How can a binder grip a surface where acidic side chains, which are costly to strip of water, lie among hydrophobic and aromatic ones? This site on a bacterial NUDIX hydrolase poses that problem to a nanobody, with glutamates and leucines on its strands and tyrosines on a neighbouring helix. All structures and binding outcomes here come from computation, not experiment.

Target sequence: MKTRRHTSSGGVIYKAKEDGIQVVLISHYNQRGKLIWCLPKGSVEKGESLQETAIREVREETGVFGRVLEKIGQIQYWFYSKEEETKIFKTVHFYLLEYLRGDEKDHDSEVDEARWVALQEAMGMLTHSSERTIMEKATRYLTAVYGQKIPVPSVKVENILPNDTDNSSTI

Starting nanobody: QVQLAESGGGLVQPGGSLRLSCSASGGISSSNAMGWYRQAPGKQRELVASIAVRTRPITNYADSVKGRFTISRDNVEKRVYLEMNNLKPEDTAVYYCNAKYIADSYWGQGTQVTVSS

Structure prediction before any mutation:
């Protein structure tokens, strides 16, 4: 069986407001037509650093511009590409970005919606458990940096997903 | 790895002032959050003040020290300072320098501050 490696980079881009911290999530429909909420990310291009990829992919998928502050972590998984008949070891690197400018309405056409959401709400919206782990690390850090004076909204139950296994084969 | 060294602690009378300094070495960048925590005997370690450099600097203070303590940071020298004015006996504690990263937190050895007549 053929194997290959695939590397992506993306981020949690945030802005701090008087009433709390917001982050941008994106939505798209997977190959089964199900709406997926996820972090912006994409393939590393030749000659591009992981940080440059994160900035570019966040800009392209969300319409907003940020600067990299720090690496949050990475997720890794195997999936099988039926089209390539190849087992792919995928690594996605995630960075924390500070919002500088831009408008989420300017997201690219492959994204259904780019939305600023409250930091706590983001946990319940993310489809995949591995990305929730990334968001949890970002949340812990941002809460510490901004202190406990920034309110954390109550978690709504409307988007609790019964299956949180990270076994997506999209891309 | 990050190494932190505190200085400036000591014994002071109520109403007095002290300046704590923390030097940092290793991989600390200007975007990291640094700060001061304190722990009195038998109590939990608590945040005193923190500072992070972003597009606009972010500072936080414990309510008990607001208006009396000022945190500042010298990113060129990789130092963080805590100016402590109008000190009270309840400020008596071991003061720890902290550098907070997403994956890790780093702590100094601590410096004793004692406020008594």
């Amino acid at each position: 069986m053929k194997t290959r490696r695939h590397t992506s980079s993306g981020g949690v881009i945030y802005k701090a407001k008087e009433d709390g911290i917001q982050v941008v999530l994106i939505s798209h429909y997977n190959q089964r037509g199900k709406l997926i909420w996820c972090l912006p990310k994409g393939s590393v291009e030749k000659g591009e650093s992981l940080q440059e990829t994160a900035i570019r992919e966040v800009r392209e998928e969300t319409g907003v511009f940020g600067r990299v502050l720090e690496k949050i972590g990475q997720i890794q998984y195997w999936f099988y590409s039926k089209e390539e008949e190849t087992k792919i070891f995928k690594t996605v690197h995630f960075y924390l970005l500070e919002y500088l400018r831009g408008d989420e309405k300017d997201h690219d056409s492959e994204v259904d919606e780019a939305r600023w959401v409250a930091l706590q709400e983001a946990m319940g919206m993310l489809t995949h458990s591995s990305e929730r782990t990334i968001m949890e690390k970002a949340t812990r850090y941002l809460t510490a940096v901004y202190g406990q004076k920034i309110p954390v909204p109550s978690v709504k139950v409307e988007n609790i997903l019964p299956n949180d296994t990270d076994n997506s084969s999209t891309i | 790895q990050v190494q932190l060294a505190e200085s400036g602690g000591g014994l002071v009378q109520p109403g007095g002032s002290l300046r704590l300094s923390c030097s940092a070495s290793g991989g600390i960048s200007s975007s990291n959050a640094m700060g001061w925590y304190r722990q009195a005997p038998g109590k939990q370690r608590e945040l005193v003040a923190s500072i992070a450099v972003r597009t606009r600097p972010i500072t936080n203070y414990a309510d008990s020290v607001k208006g009396r303590f000022t945190i500042s940071r010298d990113n060129v020298e990789k130092r963080v300072y805590l100016e402590m004015n109008n000190l009270k006996p309840e400020d008596t504690a071991v003061y720890y320098c902290n550098a907070k990263y997403i994956a890790d937190s780093y702590w100094g050895q601590g410096t004793q501050v004692t406020v008594s007549s």

Residues are numbered sequentially along each chain, not by an antibody scheme. At the start, the nanobody's CDR1 loop meets target Leu69, CDR2 reaches target Tyr14, Leu69, Glu98, Tyr141 and Tyr146, and CDR3 spans the strands and helix from target Glu70 to Ala144. Every substitution is in the nanobody, and each variant is made from and compared with the incumbent, the best design so far.

## Variant 1

What does Arg54Leu, in CDR2, do to binding?

Result: The variant is expected to be a stronger binder and becomes the incumbent. Arg54 hydrogen-bonds to target Tyr14 and Tyr141 and rests against target Leu69 and Glu98. Leucine keeps only the Leu69 contact but adds target Tyr146, while binder Ser31 moves its hydrogen bonding from target Leu69 to Tyr141. A compact hydrophobic side chain probably suits this patch better than a long, charged one.

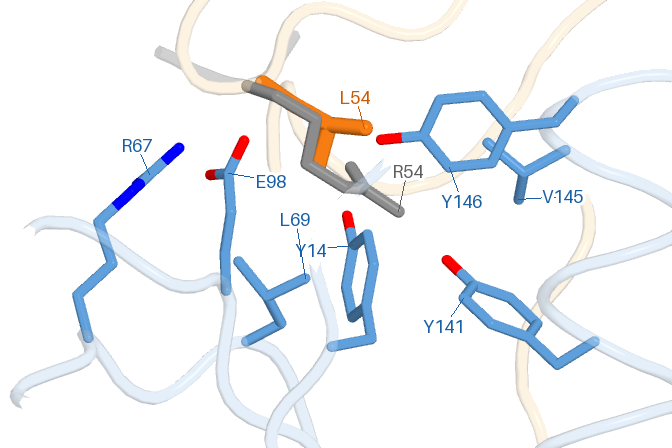
Arg54Leu, with the old side chain in gray, the new one in orange and target residues, including Leu69, Tyr141 and Tyr146, in blue. Here and below, any dashes link polar atoms that lie close in one sampled model; a bond that most other predictions lack is treated as absent in the text.

## Variant 2

How does Leu54Tyr/Ile58Gly/Ala103Arg, spanning CDR2 and CDR3, fare?

Result: A much weaker binder is expected. In the incumbent, Leu54 and Ile58 both lean on target Tyr146, and Ala103 grazes target Glu70. The variant cannot be placed reliably, so its contacts are unknown. Tyrosine may crowd the patch while glycine removes hydrophobic surface, but no single substitution can be blamed.

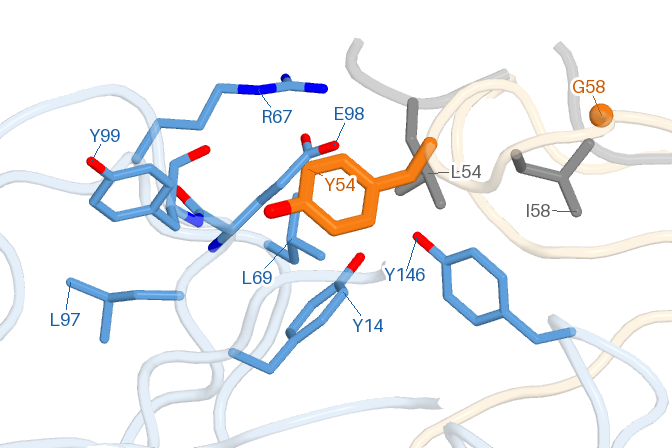
Leu54Tyr and Ile58Gly overlaid on the incumbent's pose, near target Leu69, Glu98 and Tyr146.

## Variant 3

What follows from Thr55Ser/Pro57Ile/Lys100Arg/Ile102Val, in CDR2 and CDR3?

Result: This design is expected to be a stronger binder, and all four substitutions carry forward. Arg100 keeps lysine's contact with target Ala144 and adds target Tyr141. Val102, like isoleucine, nestles among target Glu70, Ile72, Leu96, Lys137 and Tyr141, with its backbone bonded to that glutamate. Ser55 still hydrogen-bonds to target Glu98, although threonine's backbone bond is absent in this model, as is the bond from binder Ser31 to target Tyr141. Position 57 has no lasting contact before or after. Arginine's broader tip may help, but its share cannot be separated.

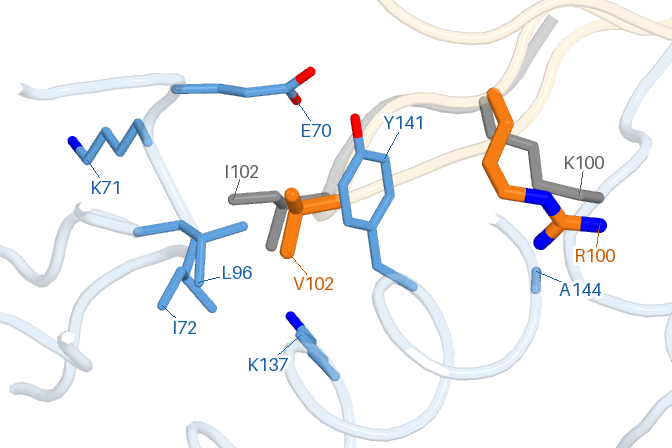
Ile102Val and Lys100Arg near target Glu70, Ile72, Tyr141 and Ala144, with the earlier binder overlaid on the variant's pose.

## Variant 4

What is the effect of Arg56Ser, in CDR2?

Result: The variant is expected to be a far weaker binder. Neither residue touches the target consistently, yet the nanobody shifts and its framework residue Asn60 loses a hydrogen bond to the backbone of target Val145. Direct contacts at position 56 do not explain the loss.

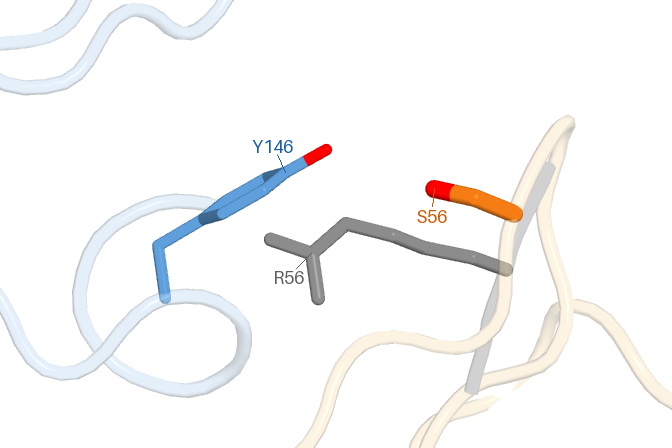
Arg56Ser, shown with target Tyr146.

## Variant 5

How does Ala33Pro/Tyr101Thr/Ala103Ser, in CDR1 and CDR3, compare?

Result: Expected to be a stronger binder, it takes over as the incumbent. Ala33 only brushes target Tyr141 and Val145, whereas proline sits against both. As the pose adjusts, binder Asn32 gains a hydrogen bond to target Tyr141, and Val102 leaves target Leu96. Positions 101 and 103 stay marginal. Proline's ring plausibly fills space beside the helix and steadies CDR1, though it is not tested alone.

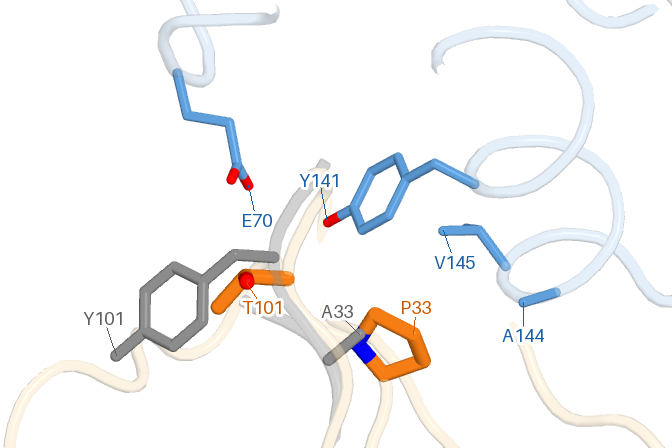
Ala33Pro and Tyr101Thr beside target Glu70, Tyr141 and Val145.

## Variant 6

What happens with Ser50Thr/Leu54Ile/Ile58Asp/Arg100Lys, in CDR2 and CDR3?

Result: The expectation is a much weaker binder. Ile54 holds target Leu69 but lacks leucine's contact with target Tyr146, and Asp58 puts a charge against that ring in place of a hydrocarbon. Binder Ser55 loses the backbone bond to target Glu98 seen in the incumbent, while the contacts at 50 and 100 are unchanged. Poorer hydrophobic cover of target Tyr146 is a likely contributor.

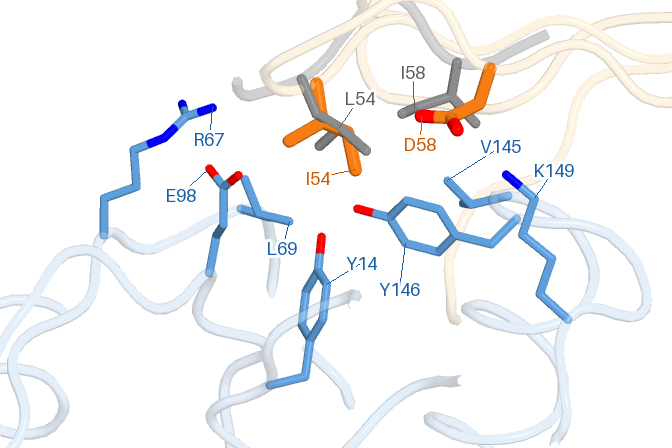
Leu54Ile and Ile58Asp near target Leu69, Glu98 and Tyr146.

## Variant 7

How does binding respond to Asn32Phe/Pro33Glu/Leu54Phe/Ser55Tyr, in CDR1 and CDR2?

Result: This combination is expected to be a far weaker binder, and no dependable pose emerges. It removes the Asn32 side chain that bonds to target Glu70 and Tyr141 and replaces the proline beside target Val145 with a charge. The large rings at 54 and 55 may also fit poorly against target Leu69 and Glu98.

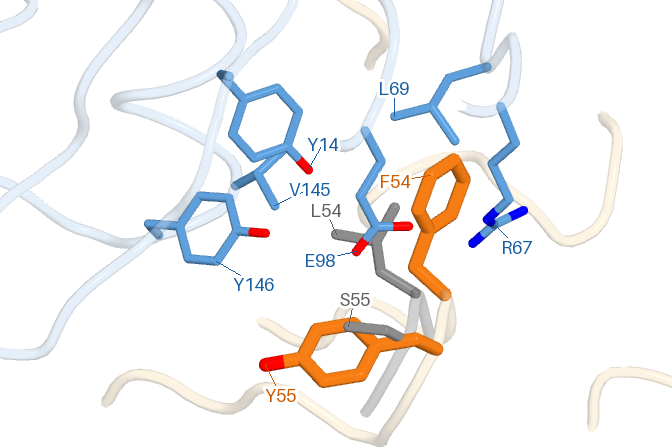
Leu54Phe and Ser55Tyr superimposed on the incumbent's pose, with target Leu69, Glu98 and Tyr146.

## Variant 8

What comes of Pro33Val/Ser55Ala/Arg100Lys, one substitution in each CDR?

Result: A weaker binder is expected. Val33 keeps proline's contacts and adds target Ala144, and Ile58 picks up target Val145. However, Ala55 bonds to target Glu98 only through its backbone, and Lys100 merely skims target Ala144, where arginine makes firm contact. The missing hydroxyl and looser fit at 100 may outweigh the added packing.

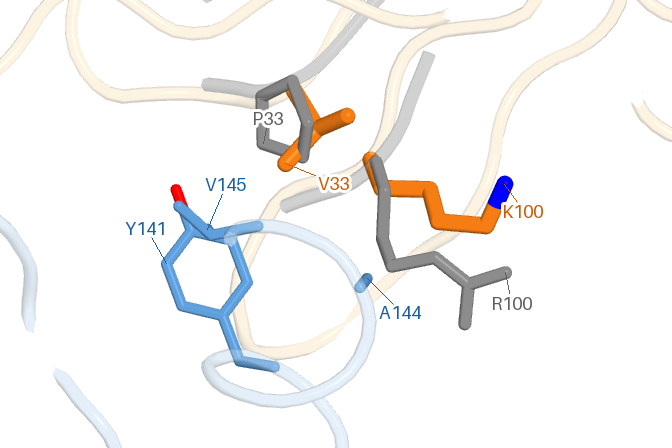
Pro33Val and Arg100Lys with target Tyr141, Ala144 and Val145.

## Variant 9

Where does Ser55Lys/Thr101Tyr/Val102Ser, in CDR2 and CDR3, leave the design?

Result: It is expected to be a much weaker binder. With no trustworthy pose, only the old contacts offer clues. Serine probably cannot replace the nonpolar bulk of Val102 between target Ile72 and Tyr141. Lys55 offers a charge complementary to target Glu98, but may be too long to bond as Ser55 does.

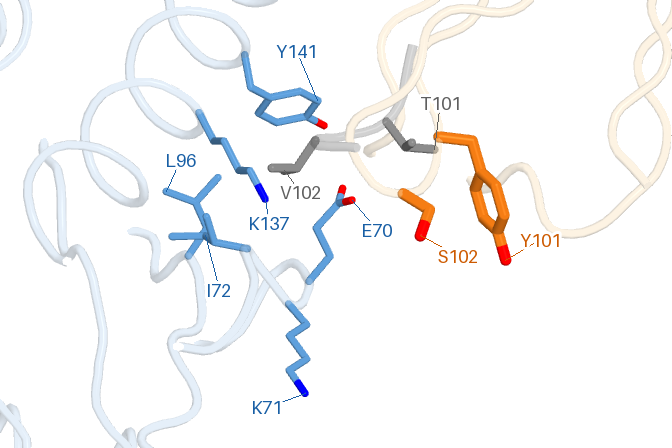
Val102Ser and Thr101Tyr overlaid on the incumbent's pose, near target Glu70, Ile72 and Tyr141.

## Variant 10

What does the CDR2 substitution Ser55Tyr do on its own?

Result: The variant is expected to be a weaker binder. Serine's backbone and side-chain hydrogen bonds to target Glu98 give way to simple packing, the pose moves, and binder Arg100 comes off target Ala144. Tyrosine also has a hydroxyl, but apparently holds it too far out to serve this carboxylate.

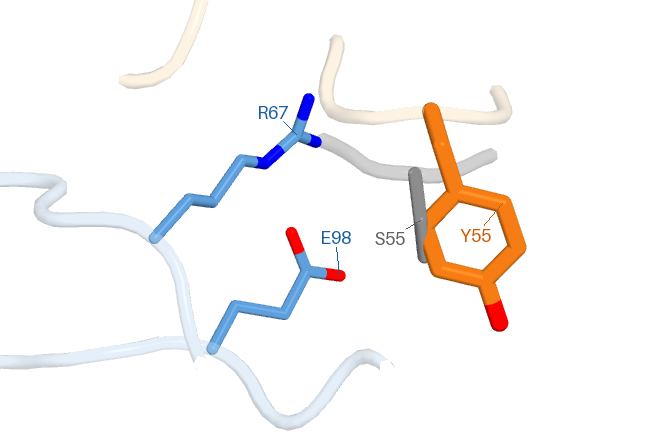
Ser55Tyr beside target Arg67 and Glu98, with the earlier binder overlaid on the variant's pose.

## Variant 11

How does Thr101Gly, in CDR3, turn out?

Result: A far weaker binder is expected. Both residues make only glancing contact with target Glu70 and Tyr141, but the nanobody repositions. Its Asn32 loses the hydrogen bond to target Tyr141, while Ala52 meets target Val145. Glycine's flexibility may loosen CDR3, an effect that local contacts would not reveal.

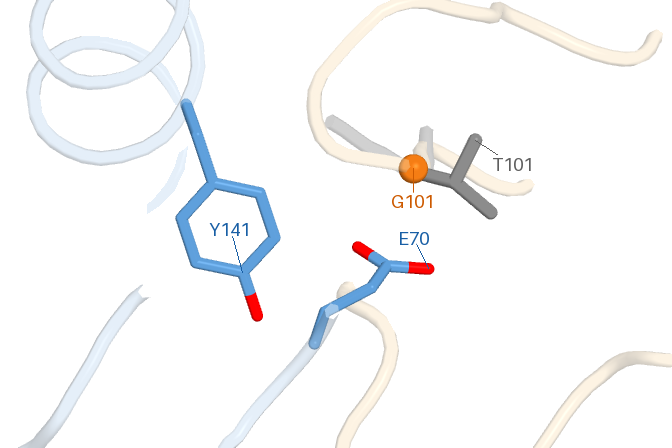
Thr101Gly with target Glu70 and Tyr141.

## Variant 12

What does Ser31Asn/Asn32Gln/Pro33Asn, all in CDR1, bring?

Result: This design is expected to be a weaker binder. In an altered pose, position 31 goes from slight contact to resting on target Leu69 and bonding through its backbone to target Tyr141, and Ile58 reaches target Val145. Yet the longer Gln32 lacks asparagine's bonds to target Glu70 and Tyr141, and Asn33 keeps target Val145 but not Tyr141. The new contacts seem not to repay these losses.

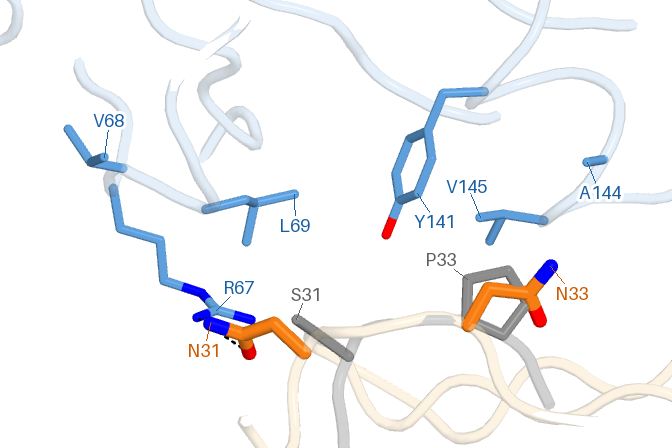
Pro33Asn and Ser31Asn near target Leu69, Tyr141 and Val145.

## Variant 13

How does Ser31Arg/Ser55Tyr/Val102Tyr, spread over the three CDRs, perform?

Result: It is expected to be a much weaker binder, and its placement is uncertain. Ser55Tyr alone costs the bonds to target Glu98, but the larger loss here suggests that the other substitutions add harm. Tyrosine may be too big for the space Val102 occupies beside target Ile72, although Arg31 could also contribute.

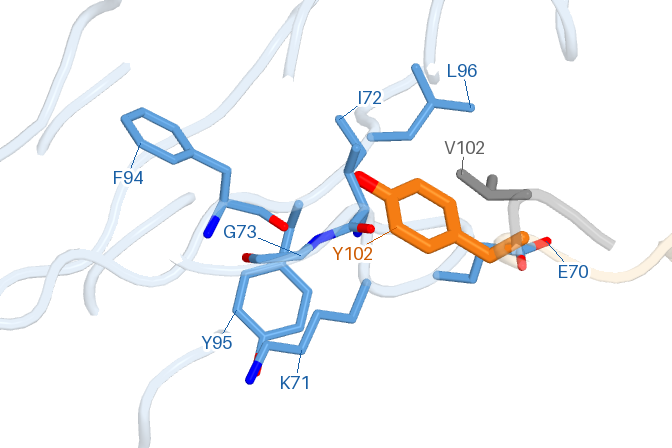
Val102Tyr superimposed on the incumbent's pose, among target Glu70, Ile72 and Leu96.

## Variant 14

What is the outcome of Thr101Ile/Val102Ile/Ser103Ile, in CDR3?

Result: The three together are expected to make a far weaker binder. Position 102 loses its backbone bond to target Glu70 and its packing with target Ile72 and Lys137. Position 103 turns from grazing target Ile72 to lying against target Arg140. Binder Ala52 and Ile58 gain target Val145, but Asn32 loses its bond to target Tyr141. Since Ile102 makes the missing contacts in the starting design, the run of branched residues may be displacing the loop.

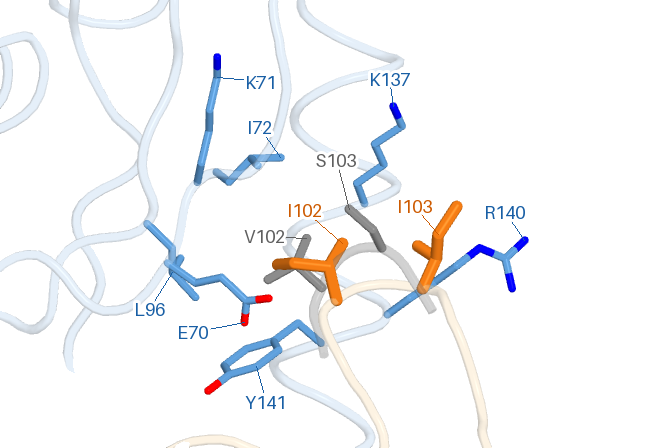
Val102Ile and Ser103Ile with target Glu70, Ile72, Arg140 and Tyr141.

## Variant 15

What happens with Asn32Asp/Pro33Val/Ser50Leu/Arg100Phe, across all three CDRs?

Result: A weaker binder is expected. Asp32 loses asparagine's hydrogen bonds, perhaps because target Glu70 repels it. Val33 lacks proline's contact with target Val145, and Leu54 leaves target Tyr146. Phe100 adds target Tyr141, Ile58 adds target Val145, and Asn60 switches from the backbone of target Val145 to that of Ala144, while position 50 stays peripheral. The extra packing apparently does not compensate.

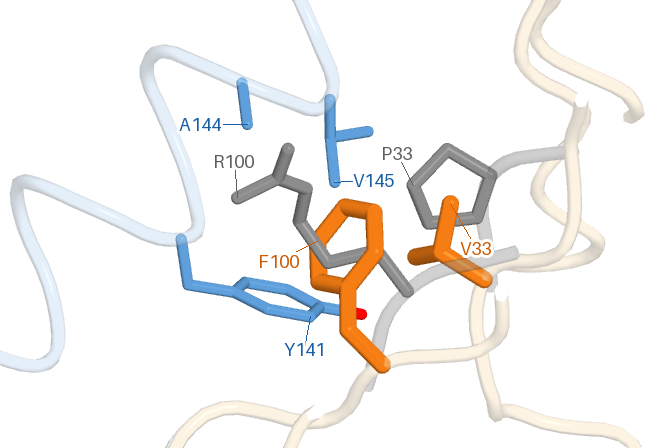
Pro33Val and Arg100Phe beside target Tyr141, Ala144 and Val145.

## What the target asks of a binder

The best design overall is variant 5, which is expected to be a much stronger binder than the starting nanobody. It carries Ala33Pro/Arg54Leu/Thr55Ser/Pro57Ile/Lys100Arg/Tyr101Thr/Ile102Val/Ala103Ser.

Final sequence: QVQLAESGGGLVQPGGSLRLSCSASGGISSSNPMGWYRQAPGKQRELVASIAVLSRIITNYADSVKGRFTISRDNVEKRVYLEMNNLKPEDTAVYYCNARTVSDSYWGQGTQVTVSS

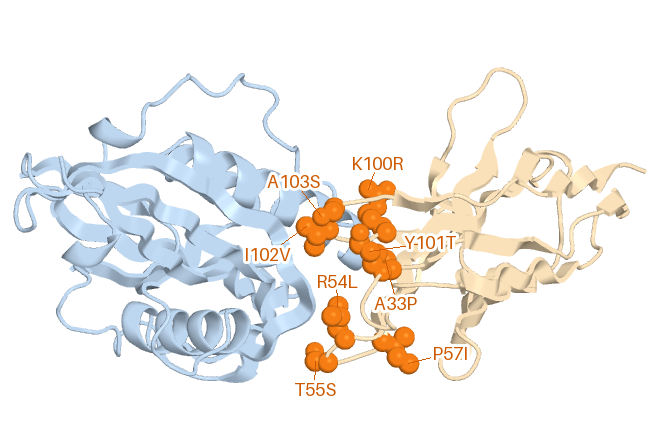
The final complex, with the target in pale blue, the binder in pale orange and side chains that differ from the start as orange spheres.

The predictions favor modestly sized hydrophobic residues flanked by short polar ones. In the confidently modelled final interface, Pro33 lies against target Tyr141 and Val145, Leu54 bridges target Leu69 and Tyr146, and Ile58 covers the same ring. Val102 fits among target Glu70, Ile72, Lys137 and Tyr141, and Arg100 rests on target Ala144. Of the retained substitutions, only Arg54Leu is tested alone.

For the polar contacts, the predictions favor a neutral amide at 32 for target Glu70 and Tyr141, and a small hydroxyl residue at 55 for target Glu98. The backbones of Ser55 and Val102 also bond to target Glu98 and Glu70 respectively, and Asn60 to the backbone of target Val145.

The models argue against tyrosine at 55, serine in place of Arg56 and glycine at 101, even though the last two positions hardly meet the target. Less certainly, because the evidence comes from combined substitutions, they disfavor aromatic rings at 54, acidic residues at 32, 33 or 58, serine or tyrosine at 102, and consecutive isoleucines in CDR3.